# Side-chain recognition at a nanobody–YgaV interface

The target is YgaV, a putative HTH-type transcriptional regulator from Betaproteobacteria: MSSMPQAEQLIEEPIDLDRVSRALQAMAHPLRLKILCMLGEAEEIHVQGIVNLVGSTQSNISQHLSSMREKGVLISRREANHIYYRISDRRTVDLIAMFRDVFCGFAD

The starting binder is a 116-residue nanobody: QLQLVESGGGLVQAGGSMRLSCAASGSIRDYIMGWHRQAPGKQRELVAAIFAYFTYYDDSVKGRFTISRDNTKNTVYLQMNSLKVEDTAVYYCARSRPNSGEPDYWGQGTQVTVSS

Computed backbone of the complex, before any changes:
Amino acid sequence: MSSMPQAEQLIEEPIDLDRVSRALQAMAHPLRLKILCMLGEAEEIHVQGIVNLVGSTQSNISQHLSSMREKGVLISRREANHIYYRISDRRTVDLIAMFRDVFCGFAD
Amino acid sequence: QLQLVESGGGLVQAGGSMRLSCAASGSIRDYIMGWHRQAPGKQRELVAAIFAYFTYYDDSVKGRFTISRDNTKNTVYLQMNSLKVEDTAVYYCARSRPNSGEPDYWGQGTQVTVSS
């Protein structure tokens, strides 16, 4: 039963399940996942580049970007009239890559 | 300075196909590459773009145009099928940094004329 005590120790470490849940909820949208995958390919992208490459309206993209920033998934930087976005924690890039491997290689 | 040279334009009948090429004098690998077009009296508009595995197409060309790239040749392509008279324009290749709001390099353009 050695695996049971190790699993319980990991669960008893300070895992903030509410914080994890909020982060997952912030990312649980096809458009947001596409944005996150794109931001994984570059350190920082201008908002117009996100609008063009994701293929939605600027208003819709801006709302999703704002929501992810408010929830701590993204960080924005303003330089004059330009807004840039990046992922706040680059480990999210690794998480998204794992989602891609699990689900996008899973063609039915 | 980076140079972008478009080629492959010309005259084609409606319903025909044409392939444009954009040869870059330097690397395109980590950049957003785009095709823009400008018809007489109109503003230049983005037609297609490619960055890593992501592609964008304007609604007016979806299903007819395909952008691709060959990073080893520093070349971007635009395959244009089912051409319409309204596709007539000068087509420009452009390079953008992901963290820029505007392209930093443009080609001189290649004319595409679609006759009915």

The site combines a helical surface of the target, bearing Lys34, Cys37, Met38, Glu41, Asn52 and Leu53, with a loop running from Ala42 to His46 and a neighbouring strand. The binder's CDR2 lies mainly against the helices, and its CDR3 against the loop and strand. Residues are numbered sequentially along each chain, without an antibody numbering scheme.

Every structure and effect on binding described here is computed by a prediction model, not measured. Each round alters the running best, and its changes are kept only if they improve on that design.

## CDR2 and CDR1 on the helices

Following Thr55→Asn + Tyr56→Asn, the complex shows improved predicted binding. Binder Tyr56 rests against target Asn52 and Leu53, whereas Asn56 keeps the leucine contact and forms a hydrogen bond to the backbone of Asn52. Binder position 55 only grazes the target before and after, while binder Tyr53 gains a contact with target Glu41. This round alone cannot divide the credit, and both changes are carried forward.

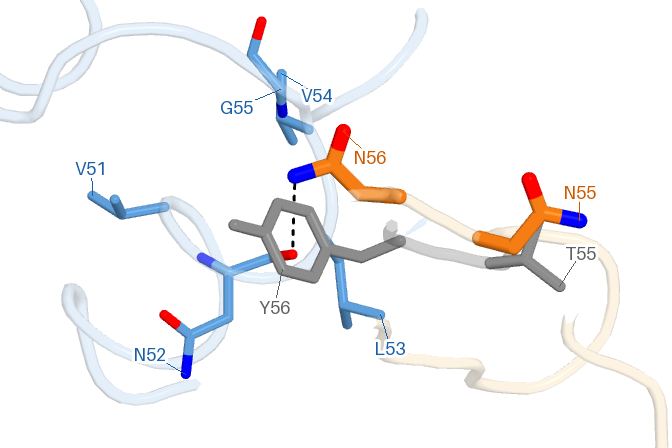
Thr55→Asn + Tyr56→Asn beside target Asn52 and Leu53, with old side chains gray, new ones orange and target residues blue. The close-ups each come from a single predicted structure, whose polar contacts are dashed; a bond that most other predictions lack is treated as absent in the text.

Think of Ile32→Trp, in CDR1, as a predicted downgrade to binding. Either side chain meets target Leu53, but with tryptophan the binder shifts. Binder Asn99 gains a backbone hydrogen bond with target His46, while Asn56 loses its hold on target Asn52 and Leu53, and framework Leu46 parts from that same Asn52. The bulky indole probably fits only at the expense of these other contacts, and Ile32 stays.

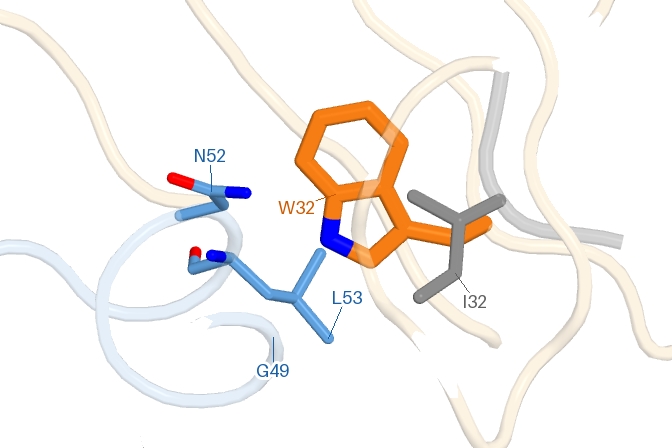
Ile32→Trp near target Gly49, Asn52 and Leu53.

The binder bearing Phe54→Trp is expected to stick to the target less well than the running best. Binder Phe54 lies against target Lys34, Cys37 and Met38, whose hydrocarbon and sulfur-containing groups suit a phenyl ring. The tryptophan variant cannot be placed reliably, so crowding by the larger ring is only a possible explanation.

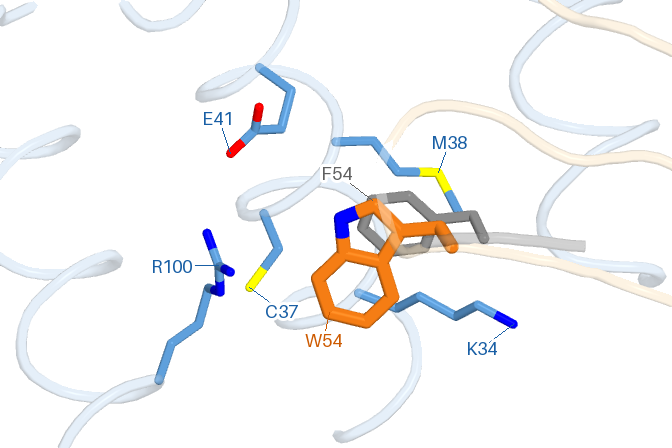
Phe54→Trp beside target Lys34, Cys37 and Met38.

## CDR3 along the target loop

Our model suggests that Pro98→Gln hinders recognition of the target. Both residues touch target Ala42 and make a backbone-to-backbone hydrogen bond with target His46, so the contacts do not explain the loss. Proline may help by holding CDR3 in a shape ready for that pairing.

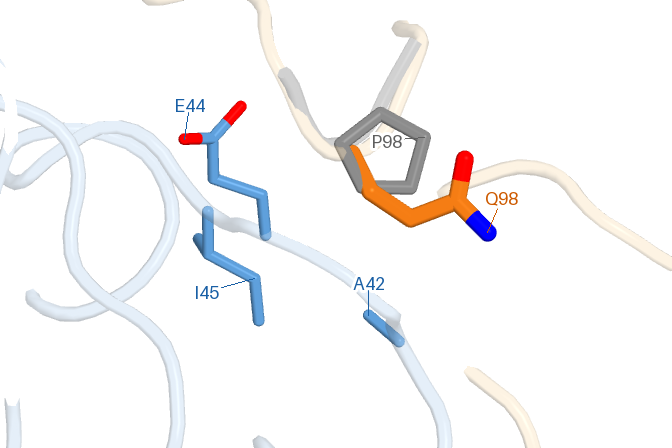
Pro98→Gln near target Ala42, Glu44 and Ile45.

## The CDR2 face, from target Met38 to Leu53

Against the target, the Phe51→Thr variant is predicted to perform far worse than the running best. Binder Phe51 spans target Met38, Glu41, Ala42 and Leu53, bridging the helices. With threonine, no dependable binding arrangement emerges. A short, polar side chain presumably cannot cover this broad, largely nonpolar surface.

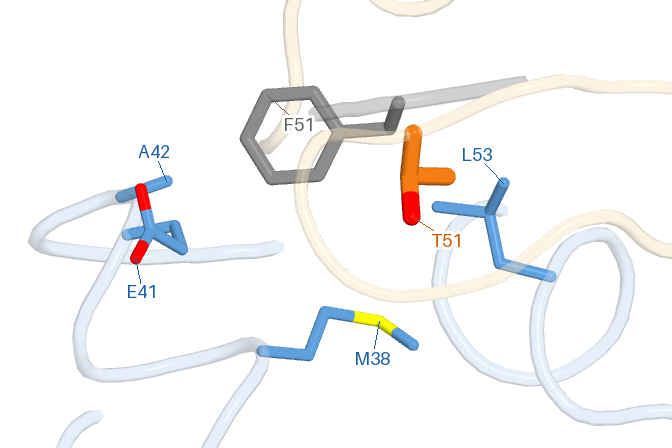
Phe51→Thr, laid onto the earlier design's pose, among target Met38, Glu41, Ala42 and Leu53.

Following Asn56→Tyr, the modelled complex shows impaired binding. The restored tyrosine leans on target Asn52 and Leu53 but lacks the hydrogen bond to the backbone. Because binder Asn55 is still present, this round isolates a benefit of Asn56, plausibly because its short amide reaches a backbone partner that the long phenol misses.

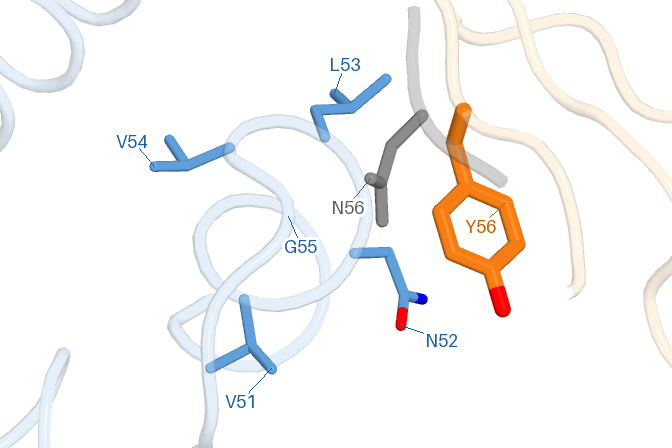
Asn56→Tyr beside target residues Val51 to Gly55.

Think of Phe51→Leu + Phe54→Trp as a large downgrade to computed binding. The pair replaces both binder phenyl rings that meet target Met38, and the position of the variant on the target becomes uncertain. Trp54 is already unfavorable alone, but this round does not show how Leu51 fares by itself.

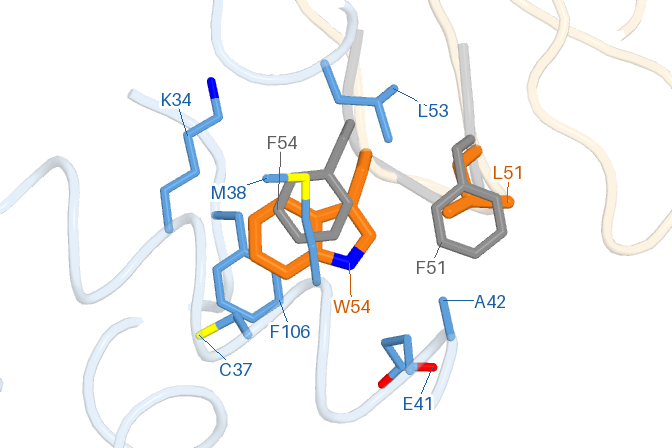
Phe51→Leu + Phe54→Trp near target Cys37, Met38, Glu41 and Leu53.

The binder bearing Tyr53→Trp + Asn56→Leu is predicted to hold the target far more weakly than the running best. In that design, binder Tyr53 contacts target Glu41 and Phe106, and Asn56 bonds to the backbone of target Asn52. A leucine side chain cannot make that bond. With no trustworthy structure for the variant and neither change tried alone, however, the blame cannot be assigned.

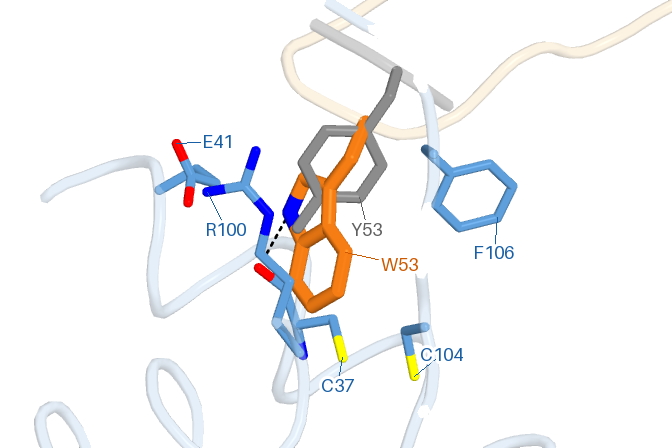
The Tyr53→Trp change of the pair, near target Glu41, Arg100 and Phe106.

The model suggests that Phe51→Leu alone hinders recognition. Leucine still reaches target Leu53 but gives up Met38, Glu41 and Ala42. The penalty is milder than with threonine, which suggests that nonpolar character helps here but does not replace the reach of the ring.

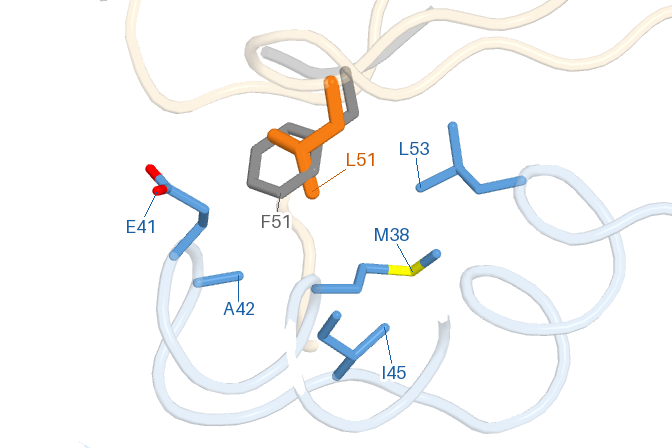
Phe51→Leu among target Met38, Glu41, Ala42 and Leu53.

## The start of CDR2, opposite target Asn52 and Leu53

Against the target, the Ala49→Ser variant is computed to perform far worse than the running best. Binder Ala49 only brushes target Asn52 and Leu53, and the serine variant has no reliable placement, so the contacts say little about so large a loss. One possibility is that the hydroxyl becomes buried without a hydrogen-bond partner.

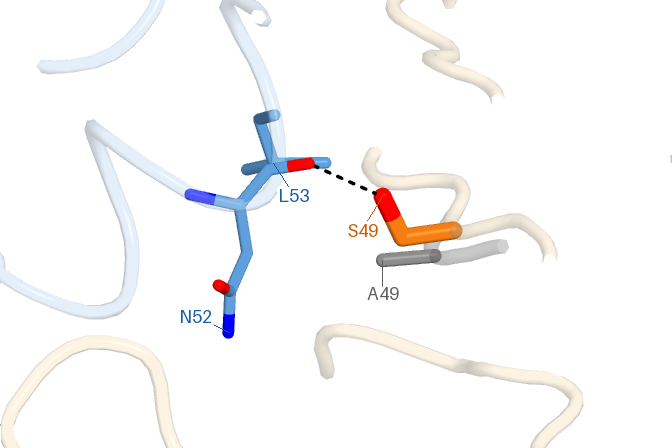
Ala49→Ser opposite target Asn52 and Leu53.

Following Ala49→Val, the complex shows greatly improved predicted binding. Valine settles against target Leu53, which alanine scarcely reaches. Together with the serine result, this suggests a small gap that rewards added hydrocarbon and penalizes a polar group. Val49 joins Asn55 and Asn56 in the running best.

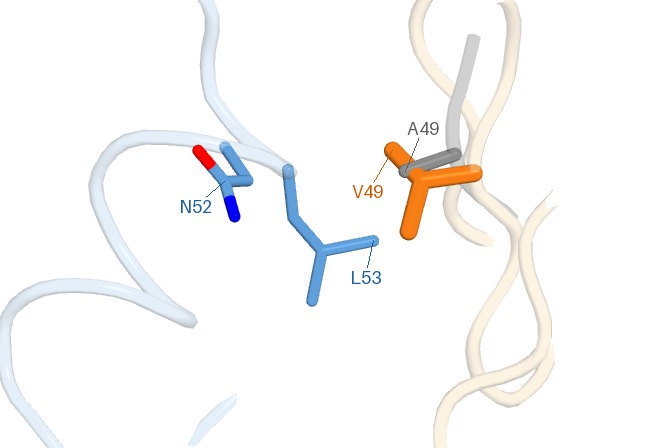
Ala49→Val opposite target Asn52 and Leu53.

## CDR3 beside the target histidines

Think of Gly101→Pro as an upgrade to modelled binding. Glycine makes only glancing contact with target His46 and Gln48, while the proline ring rests against target His46 and His82. Proline both adds contact surface and restricts the backbone, and either property could contribute. Pro101 is carried forward.

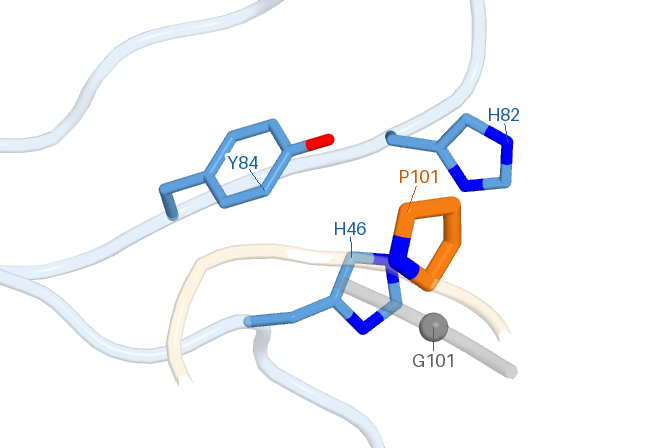
Gly101→Pro near target His46, His82 and Tyr84.

## The flanks of the site, at target Asn52 and His82

The binder bearing Asn56→Tyr, now alongside Val49 and Pro101, is expected to stick far less well than the running best. Tyrosine touches target Asn52 but loses both the hydrogen bond and the contact with target Leu53. Binder Leu46 and Val49 also separate from target Asn52, and a new contact between binder Phe54 and target Leu53 does not compensate. The penalty is larger than before, perhaps because this more closely fitted surface has less room for the ring.

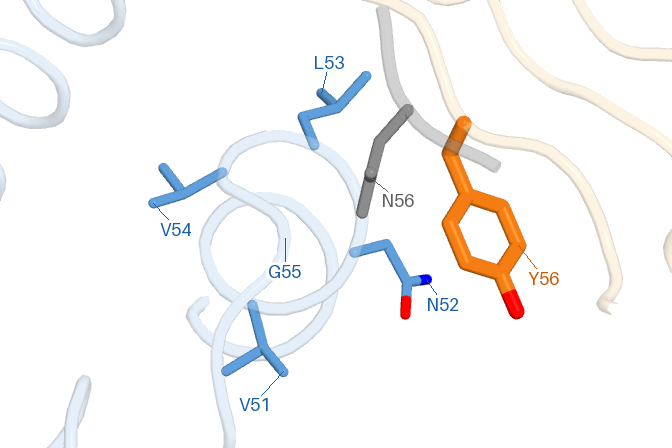
Asn56→Tyr beside target Asn52, Leu53 and their neighbours.

Our model suggests that Pro101→Leu severely hinders recognition. Leucine meets target His46 and His82 just as proline does, so the contacts do not account for the difference. Since proline outperforms both glycine and leucine, its compact ring and restrained backbone seem to matter more than nonpolar bulk.

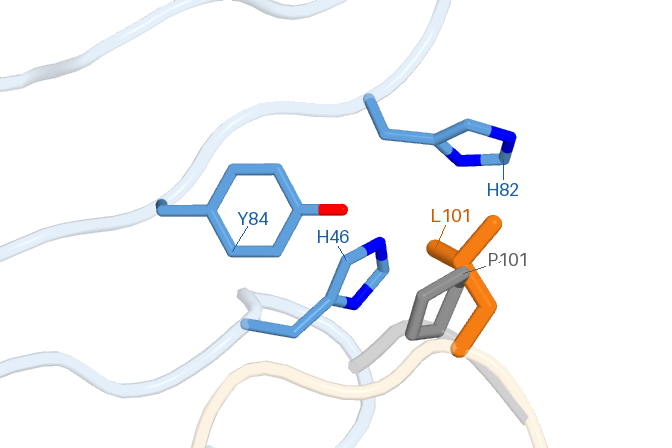
Pro101→Leu near target His46, His82 and Tyr84.

## The phenyl rings around target Met38

Against the target, the Phe51→Trp variant is predicted to perform worse than the running best. Tryptophan keeps all the partners of phenylalanine and adds target Ile45. At the same time, binder Pro98 loses its contact with that isoleucine, and binder Val49 loses target Asn52. The larger ring appears to gain its reach by displacing its neighbours.

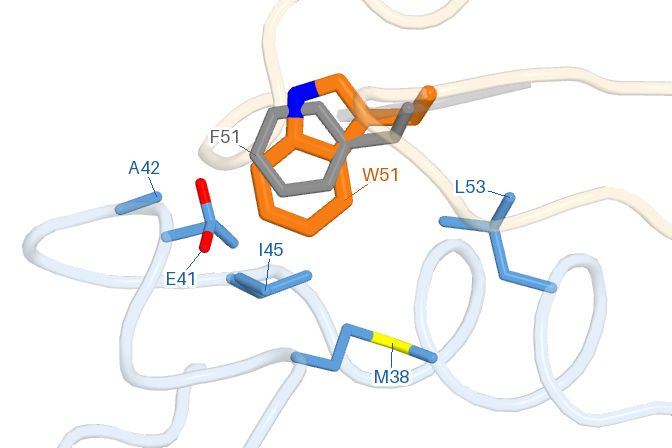
Phe51→Trp among target Met38, Glu41, Ala42, Ile45 and Leu53.

Following Phe54→Ile, computed binding is impaired. Isoleucine retains target Cys37 and Met38 but exchanges target Lys34 for Leu53. With tryptophan also unfavorable here, the flat shape and moderate size of phenylalanine probably match this stretch of helix better than either substitute.

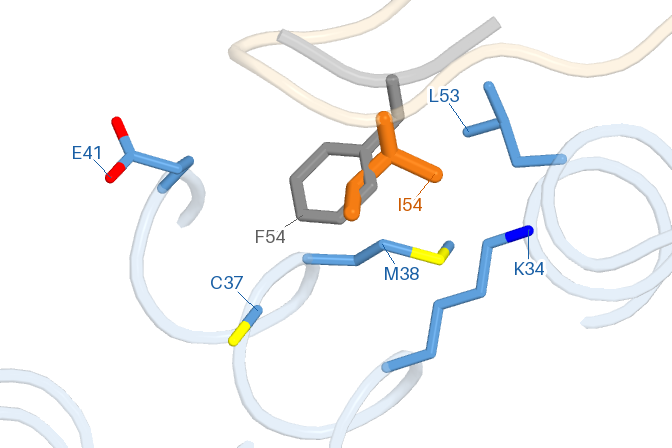
Phe54→Ile beside target Lys34, Cys37, Met38 and Leu53.

Think of Phe51→Val as a steep downgrade to predicted binding. The model finds no convincing placement for the variant, and valine is probably too short to bridge target Met38 and Leu53. Valine and threonine are similar in shape and both carry large penalties, so polarity alone is unlikely to explain the earlier threonine result.

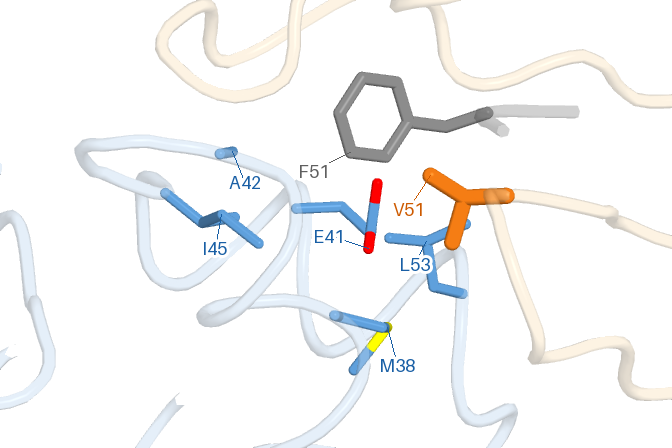
Phe51→Val among target Met38, Glu41, Ala42 and Leu53.

## The whole interface

The best design of the series carries Ala49→Val + Thr55→Asn + Tyr56→Asn + Gly101→Pro. Its interface is modelled with confidence, and its predicted binding is far better than that of the starting nanobody.

Its sequence is: QLQLVESGGGLVQAGGSMRLSCAASGSIRDYIMGWHRQAPGKQRELVAVIFAYFNNYDDSVKGRFTISRDNTKNTVYLQMNSLKVEDTAVYYCARSRPNSPEPDYWGQGTQVTVSS

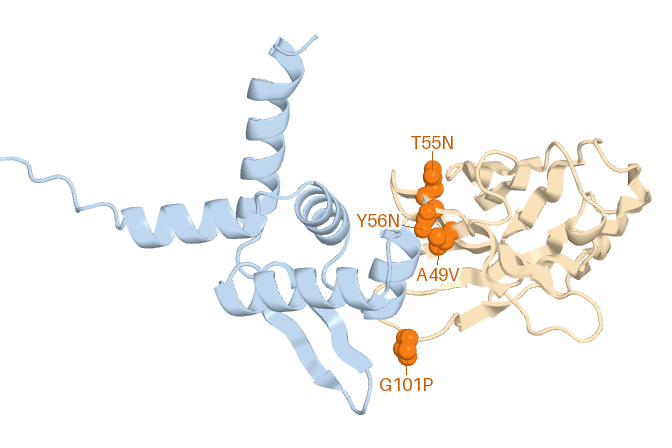
The final complex, with the target pale blue, the binder pale orange and the side chains that differ from the start as orange spheres.

On the helical surface of YgaV, the predictions favor closely sized nonpolar side chains. Binder Phe51 bridges target Met38 and Leu53, and binder Phe54 covers target Lys34, Cys37 and Met38. Binder Val49 and Ile32 supply branched hydrocarbon around target Leu53. Beside this patch, the preferred residue at binder position 56 is asparagine, whose amide bonds to the backbone of target Asn52. Binder Asn55 accompanies it, but its own contribution is unresolved.

Along the target's loop and strand, the predictions favor proline at binder positions 98 and 101. The first pairs its backbone with target His46 and the second lies against target His46 and His82, while binder Asn99 between them meets target Glu44 and Tyr84.

The binder residues to avoid, on this computed evidence, are tryptophan at 32, 51 or 54, smaller non-aromatic substitutes for Phe51 or Phe54, serine at 49, tyrosine at 56, and more flexible replacements for the CDR3 prolines. Touching more of the target is not sufficient: the favored side chains fill their own space and leave their neighbours' contacts intact.